# Fitting a minibinder to a leucine-rich repeat protein

The target is a leucine-rich repeat domain-containing protein from Gammaproteobacteria, possibly a single domain of it. The site is a tyrosine-rich surface formed by strands, loops and nearby helices.

Target sequence: MKLLDFLQQRNIPHEVAGNKVLVNGSLDLCGTQITDLPEGLNVGGFLDLCGTQITELPEGLNVGGSLYLGGTQITELPEGLNVGGSLYLGGTQITDLPEGLNVGGYLYLRGTQITELPESFSCESLYLAPENFKEVESKANCGAHSRAIFVLINKGEFYVAAGCFFDTFTKFCEAVNGIYSGDSAENYIADAQECIDKLTANLASAA

Starting minibinder, 69 residues: RPDFDIDNPTPIDFARVQDRVATRFGVSPDMSEEEALRLAAEISPETAEFLRRAYASPEVAEFRRNLQA

Backbone model:
Amino acid sequence: MKLLDFLQQRNIPHEVAGNKVLVNGSLDLCGTQITDLPEGLNVGGFLDLCGTQITELPEGLNVGGSLYLGGTQITELPEGLNVGGSLYLGGTQITDLPEGLNVGGYLYLRGTQITELPESFSCESLYLAPENFKEVESKANCGAHSRAIFVLINKGEFYVAAGCFFDTFTKFCEAVNGIYSGDSAENYIADAQECIDKLTANLASAA
Amino acid sequence: RPDFDIDNPTPIDFARVQDRVATRFGVSPDMSEEEALRLAAEISPETAEFLRRAYASPEVAEFRRNLQA
């Protein structure tokens, strides 16, 4: 079934300009028989493709909210994919992320076969299983909440993931010193530095 | 149907249901647990039961803690 037929059959508000389709709101296609999305599809809210038979995302896909791909046959993401909310890839056969991937919310990588991150990408928060990734180092029981943290290189800098936090080590130190003081702040920063030192050593050994 | 597993709630399905509820009722996806359960019940008993079990799930609880500042 083509998307335009589905939109018309379900009376879903949309606009067509040339060959591009605009849906100003969210689009729930979960479990439908949709097989193809038109190039330049623009969805203002979330786009849920879970359980569809879609094998590829179109070039120029823009999603203003979150994008859900679980249970599809998609094996790759188009270059220049822009997701204003969170990107959920669990339950796909995707093995690679495009360079410069831009996600406005959470980049959720659990339940995937991905083992490497691109050299540069953007997201608000990063959720993955560190033990499955090359060039990611982690430490358990860190900070006041005994959270696991992990460290990686992104955009040529060390980044720290700690709960919802994901930014450079410099920004992590600023945030920690803004919330904690004394030994609490120093120990949490030292936890992240330990991950950095381990990552640095492992990269030197692999070279 | 269902498009989520009531017996095995996952963080991804929790996020999907939150988005659907928020969109259906024109509210923020940052709903409190009480508000989410109340609104989910207006959609269906299955949606409400899924969220009730998801909120009790250790895996979803960990995911929710990662969402909080």

At the outset, the binder's helix 1 lies against target D28, F46, D48, C50, Y68, Y88 and Y108, while its helix 4 meets target Y88, Y106 and Y108. All structures and binding changes here are computed, not measured in the lab.

Mutations are always in the binder. Each mutant is built from, and compared with, the best design so far, called the incumbent.

## A69F

The binder's last residue, A69, only grazes target C164. Does A69F favour binding or disfavour it?

Result: It is predicted to favour binding, and the mutant becomes the incumbent. F69 packs against target F165 and I179, so the ring probably buries a hydrophobic surface that alanine is too short to reach.

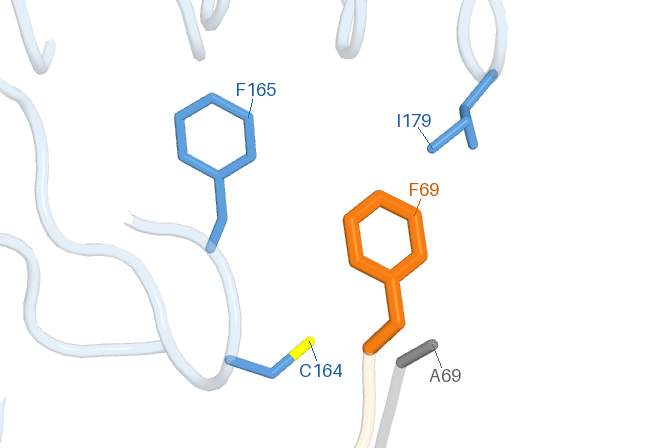
A69F, with the old side chain in gray, the new one in orange, and target C164, F165 and I179 in blue. These views use one predicted model apiece and draw its polar contacts as dashes; only those that persist from model to model count as bonds in the text.

## Q68E

Next door in the binder's tail, Q68 also just brushes target C164. What does Q68E do to affinity?

Result: There is no discernible effect on predicted affinity, and the incumbent stays. E68 hydrogen-bonds to target R147 and the backbone of target C164. Both bonds use the binder's backbone, so the glutamate side chain may add little.

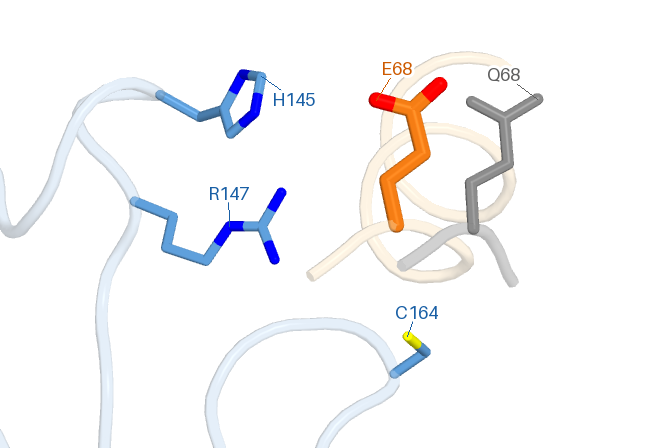
Q68E beside target H145, R147 and C164.

## F63V, L67K and F69S

In binder helix 4, F63 rests on target Y88, Y106 and Y108, and L67 on target Y106. Binder F69 meets target F165 and I179. How is binding affected by F63V, L67K and F69S?

Result: Negatively, by prediction, so the incumbent stays. V63 packs against target Y106 and Y127, K67 has no steady partner, and S69 makes only glancing contact. Reduced hydrophobic burial is a likely cause, though no single mutation can be blamed.

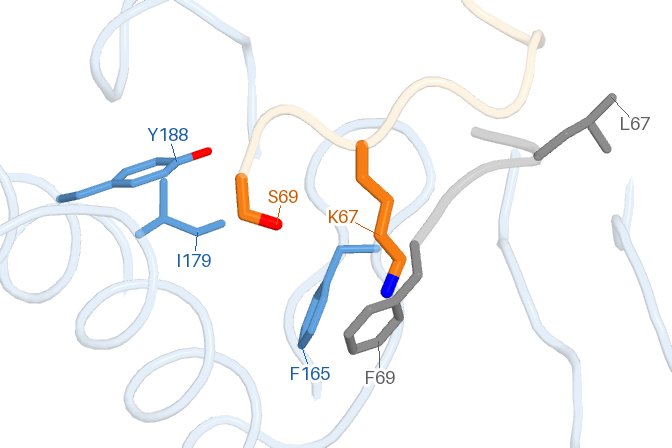
F69S and L67K with target F165, I179 and Y188, the old binder laid onto the new pose.

## R16Q

R16, in binder helix 1, forms a salt bridge with target D48 and lies against target C50 and Y68. Does R16Q make the association less stable?

Result: Yes, the predicted association is far less stable, and the mutant is dropped. It cannot be placed reliably on the target. Glutamine is shorter and neutral, suggesting that arginine's reach and charge help anchor this helix.

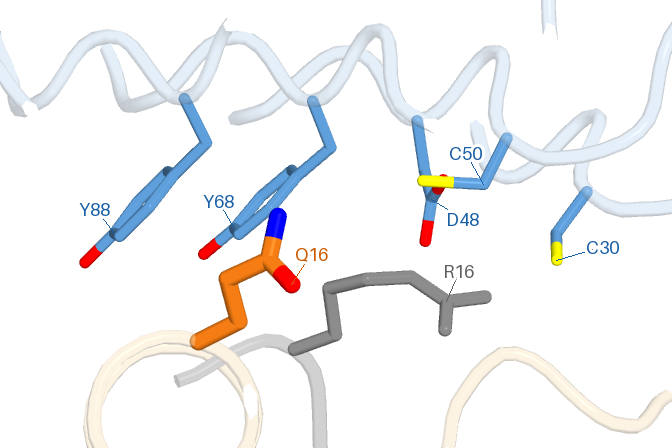
R16Q among target C30, D48, C50, Y68 and Y88.

## D30T and Q68E

Binder D30 sits in a loop with no lasting target contact, and Q68 skims target C164. Do D30T and Q68E favour binding or disfavour it?

Result: Neither, it seems from the prediction, and the incumbent stays. T30 also lacks a steady partner, while E68 again bonds through its backbone to target R147 and C164. Contacts gained elsewhere bring no evident benefit.

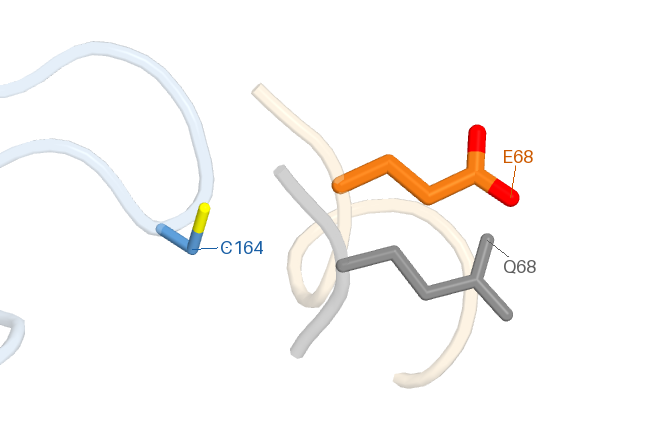
Q68E next to target C164.

## R16W, N66H and F69W

Binder R16 pairs with target D48, and F69 rests on target F165 and I179. N66, in binder helix 4, packs against target Y127 and G163 and hydrogen-bonds to target R147 and C164. What do R16W, N66H and F69W do to affinity?

Result: Predicted affinity decreases sharply, and the incumbent stays. No trustworthy bound arrangement emerges. Given R16Q, losing the arginine could be enough, so this says little about the other two mutations.

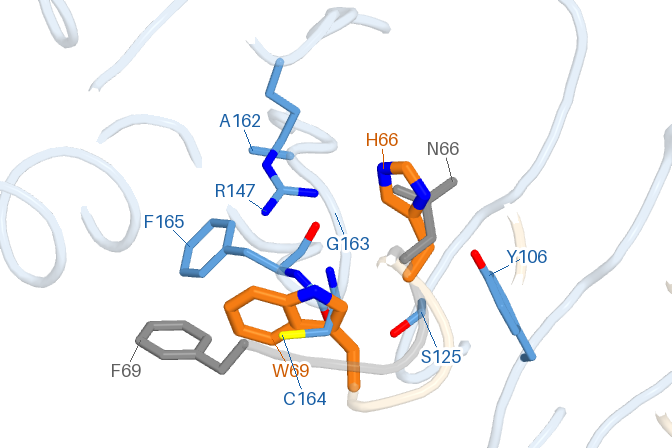
F69W and N66H near target Y106, R147, G163 and F165, the mutant laid onto the earlier design's pose.

## N66H and L67R

Binder N66 contacts target Y127, R147, G163 and C164, while L67 leans on target Y106. How is binding affected by N66H and L67R?

Result: Positively, by prediction, and both mutations join A69F in the incumbent. H66 keeps the contacts with target Y127, G163 and C164, packs against target Y106, and hydrogen-bonds to that tyrosine and the target G163 backbone. R67 hardly reaches target C164. Histidine's ability to both pack and hydrogen-bond may explain the gain, but neither mutation is tested alone.

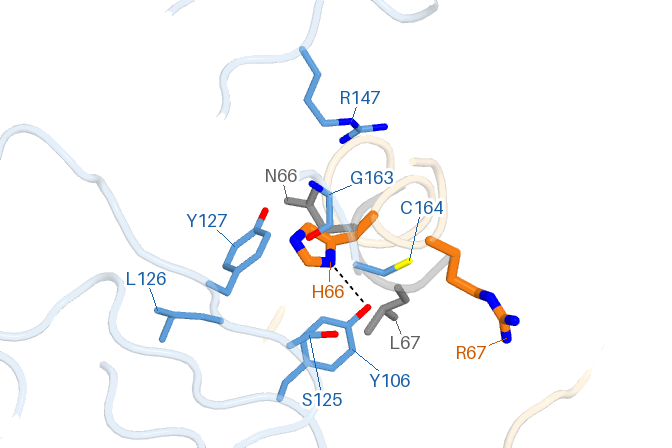
N66H and L67R with target Y106, Y127, R147, G163 and C164.

## A15K and R16E

Binder A15 nestles against target Y68 and Y88, its backbone hydrogen-bonded to the former. R16 bridges to target D48. Do A15K and R16E make the association less stable?

Result: Yes, far less stable in the prediction, and neither is kept. The binder's placement is uncertain. Glutamate would probably repel target D48, and lysine may crowd the tyrosines, but the effects cannot be separated.

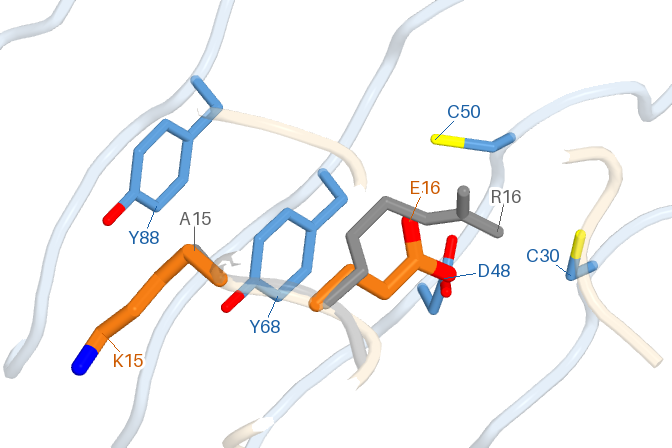
R16E and A15K near target D48, C50, Y68 and Y88, the mutant laid onto the earlier design's pose.

## I12K

I12, in binder helix 1, packs against target Y88, G90 and Y108. Does I12K favour binding or disfavour it?

Result: It strongly disfavours predicted binding, and the incumbent stays. K12 touches target G70 and Y88 but gives up target G90 and Y108. A flexible, charged side chain is probably a poor filler for this space between aromatic rings.

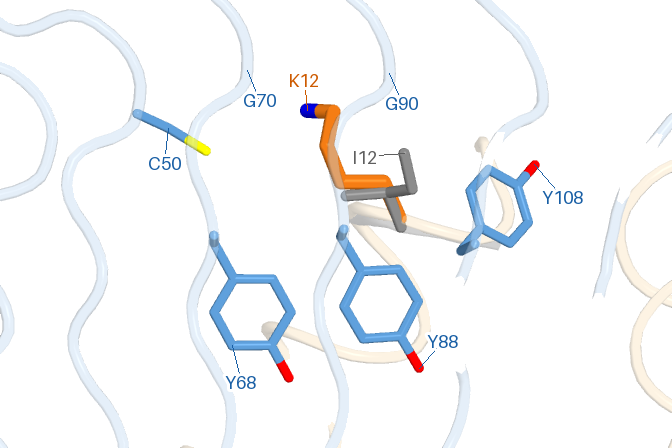
I12K among target G70, Y88, G90 and Y108.

## R1K, R65E and F69H

Binder R1 hydrogen-bonds to the target C30 backbone, and R65, in helix 4, grazes target R147. F69 now occupies a pocket of target A162, F165, F172, A175, V176, I179 and Y188. What do R1K, R65E and F69H do to affinity?

Result: Predicted affinity decreases, so the incumbent stays. K1 loses its contact, E65 gains a salt bridge with target R147, and H69 only skims target C164 and F165. Vacating the hydrophobic pocket plausibly outweighs the new charge pair, although the mutations are not isolated.

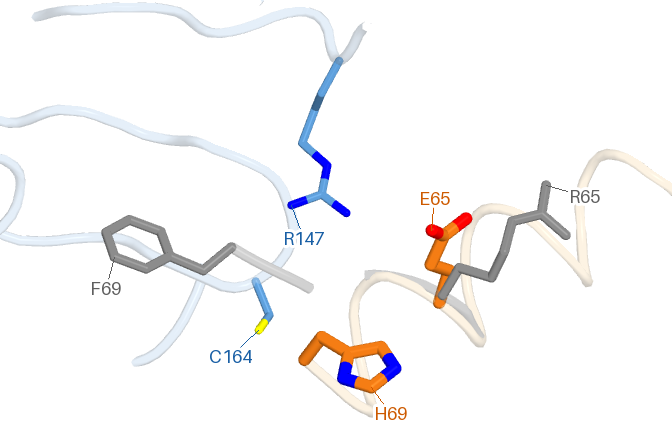
F69H and R65E with target R147 and C164, the old binder laid onto the new pose.

## R1M

At the binder's N terminus, R1 donates a hydrogen bond to the backbone of target C30. How is binding affected by R1M?

Result: It isn't, really, according to the prediction, and the incumbent stays. M1 makes no steady contact, suggesting that this terminal hydrogen bond is dispensable.

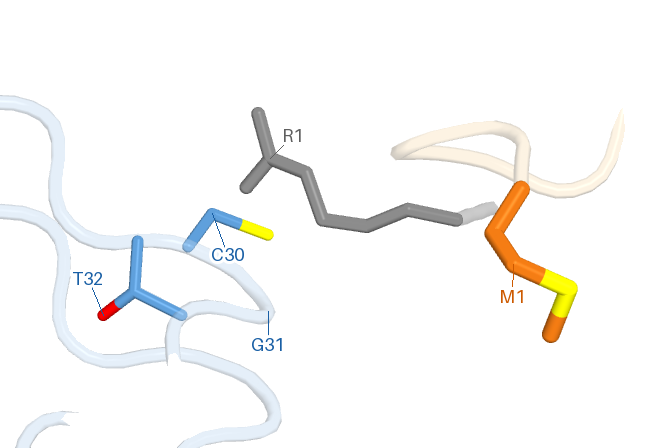
R1M near target C30, G31 and T32.

## R20H

R20, in binder helix 1, forms salt bridges with target D28 and D48. Does R20H make the association less stable?

Result: No, predicted stability is about the same, and the incumbent stays. H20 packs against target D28, F46 and D48 and hydrogen-bonds to the last, which may compensate for the lost salt bridges.

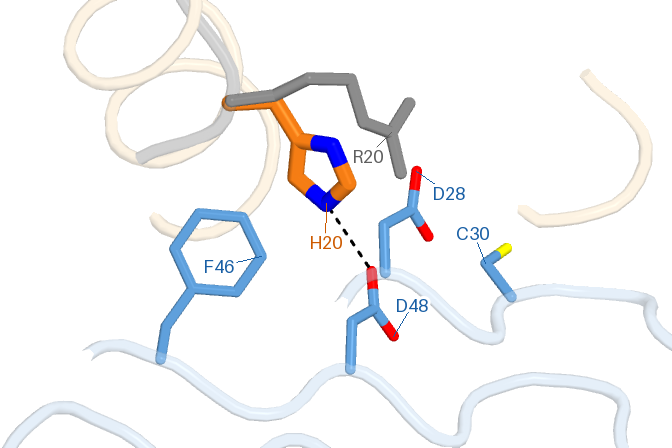
R20H with target D28, C30, F46 and D48.

## R20V and F69Y

Binder R20 pairs with target D28 and D48, while F69 fills the pocket around target F165. Do R20V and F69Y favour binding or disfavour it?

Result: They are predicted to disfavour it greatly, and both are dropped. V20 scarcely meets target D28 and F46. Y69 still packs against target F165 and I179, but no longer against target F172, V176 or Y188. Valine cannot bond with the aspartates, and tyrosine's hydroxyl may fit the nonpolar pocket badly. Either or both could be responsible.

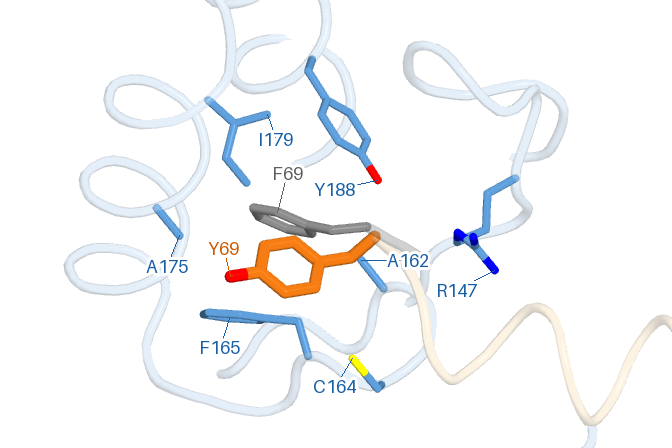
F69Y among target A162, C164, F165, A175, I179 and Y188.

## I12V, R20K and T23D

Along binder helix 1, I12 contacts target Y88, G90 and Y108, R20 bridges target D28 and D48, and T23 rests on target F46. What do I12V, R20K and T23D do to affinity?

Result: Predicted affinity increases, and all three enter the incumbent. V12 retains target Y88 and Y108. K20 keeps both salt bridges and packs against target D28, F46 and D48. D23 stays on target F46 and adds a hydrogen bond to target S26. The set probably helps by adding contacts while preserving existing chemistry, but individual shares are unknown.

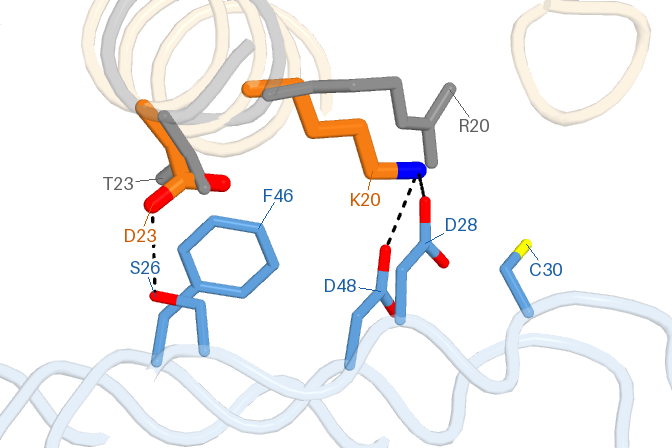
R20K and T23D with target S26, D28, F46 and D48.

## D23E, R67F and Q68D

Binder D23 engages target S26 and F46, R67 brushes target Y106 and C164, and Q68 lies against target H145. How is binding affected by D23E, R67F and Q68D?

Result: Negatively, by prediction, and the incumbent stays. E23 and D68 keep their partners, and F67 finds none, so these contacts hardly explain the decline. The cause may be indirect: binder F63 and H66 lose target Y127, and binder R65 sits near the similarly charged target R147.

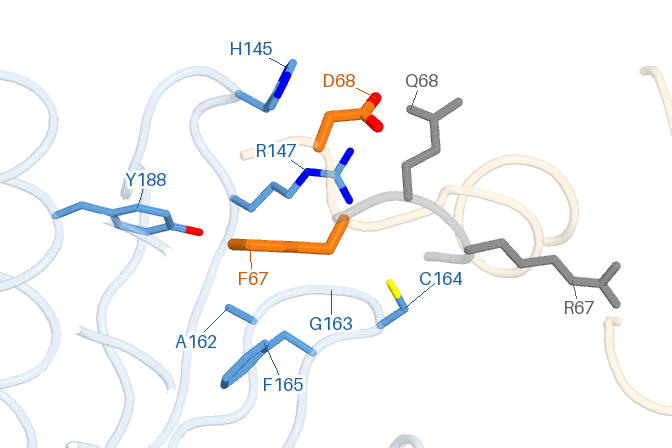
Q68D and R67F near target H145, R147 and C164, the old binder laid onto the new pose.

## R16Q, F63G and F69V

Binder R16 pairs with target D48, F63 lies across target Y106, Y108 and Y127, and F69 fills the hydrophobic pocket. Do R16Q, F63G and F69V make the association less stable?

Result: Yes, the predicted association becomes far less stable, and the incumbent stays. The binder shifts position. Q16 meets target Y68 and Y88 without a salt bridge, and G63 only grazes target Y127, although V69 still reaches the pocket. R16Q is damaging alone, and losing the aromatic rings may add to the cost.

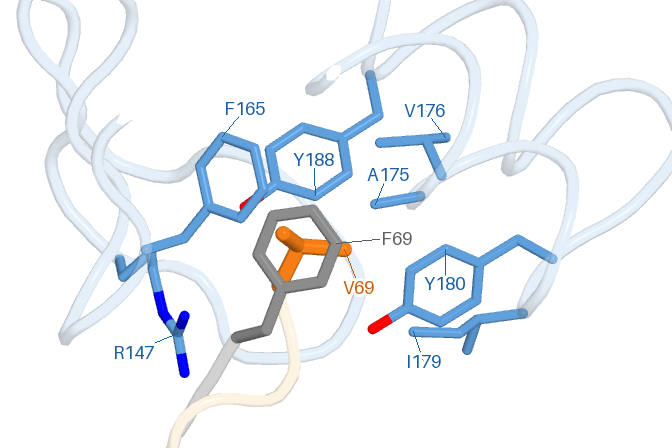
F69V with target R147, F165, A175, V176 and Y188.

## What this target wants from a binder

The overall best design carries I12V, R20K, T23D, N66H, L67R and A69F. Its interface is confidently modelled, and it is predicted to bind far better than the start.

Final sequence: RPDFDIDNPTPVDFARVQDKVADRFGVSPDMSEEEALRLAAEISPETAEFLRRAYASPEVAEFRRHRQF

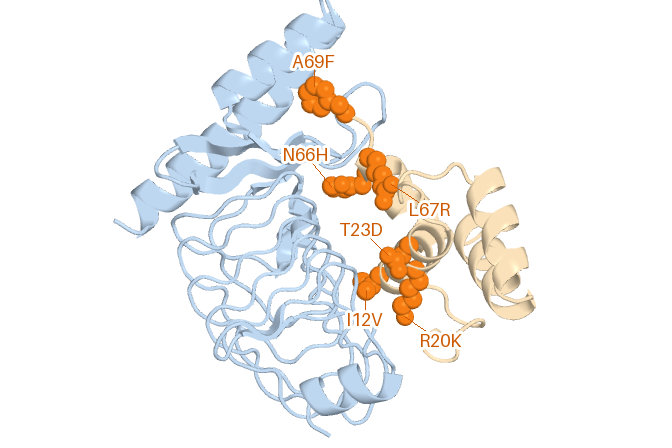
The final complex, with the target in pale blue, the binder in pale orange, and side chains that differ from the start as orange spheres.

On binder helix 1, the predictions favour arginine at 16, facing target D48, and a branched hydrophobic residue at 12, against target Y88 and Y108. Position 20 suits a side chain that can bond with the target's aspartates: arginine, histidine or, in the best combination, lysine alongside V12 and D23. Binder A15 and D19 hold target Y68, though neither is tested alone.

At the binder's other end, they favour phenylalanine at 69, in the pocket around target F165 and I179, the only gain traced to a single mutation. Binder F63 and H66 cover target Y106 and Y127, with support only from combined mutations. Binder positions 1, 30 and 68 appear tolerant.

The predictions argue most clearly against replacing binder R16 or putting lysine at 12. Less directly, they discourage valine at 20, shrinking F63, and exchanging F69 for a smaller or more polar residue.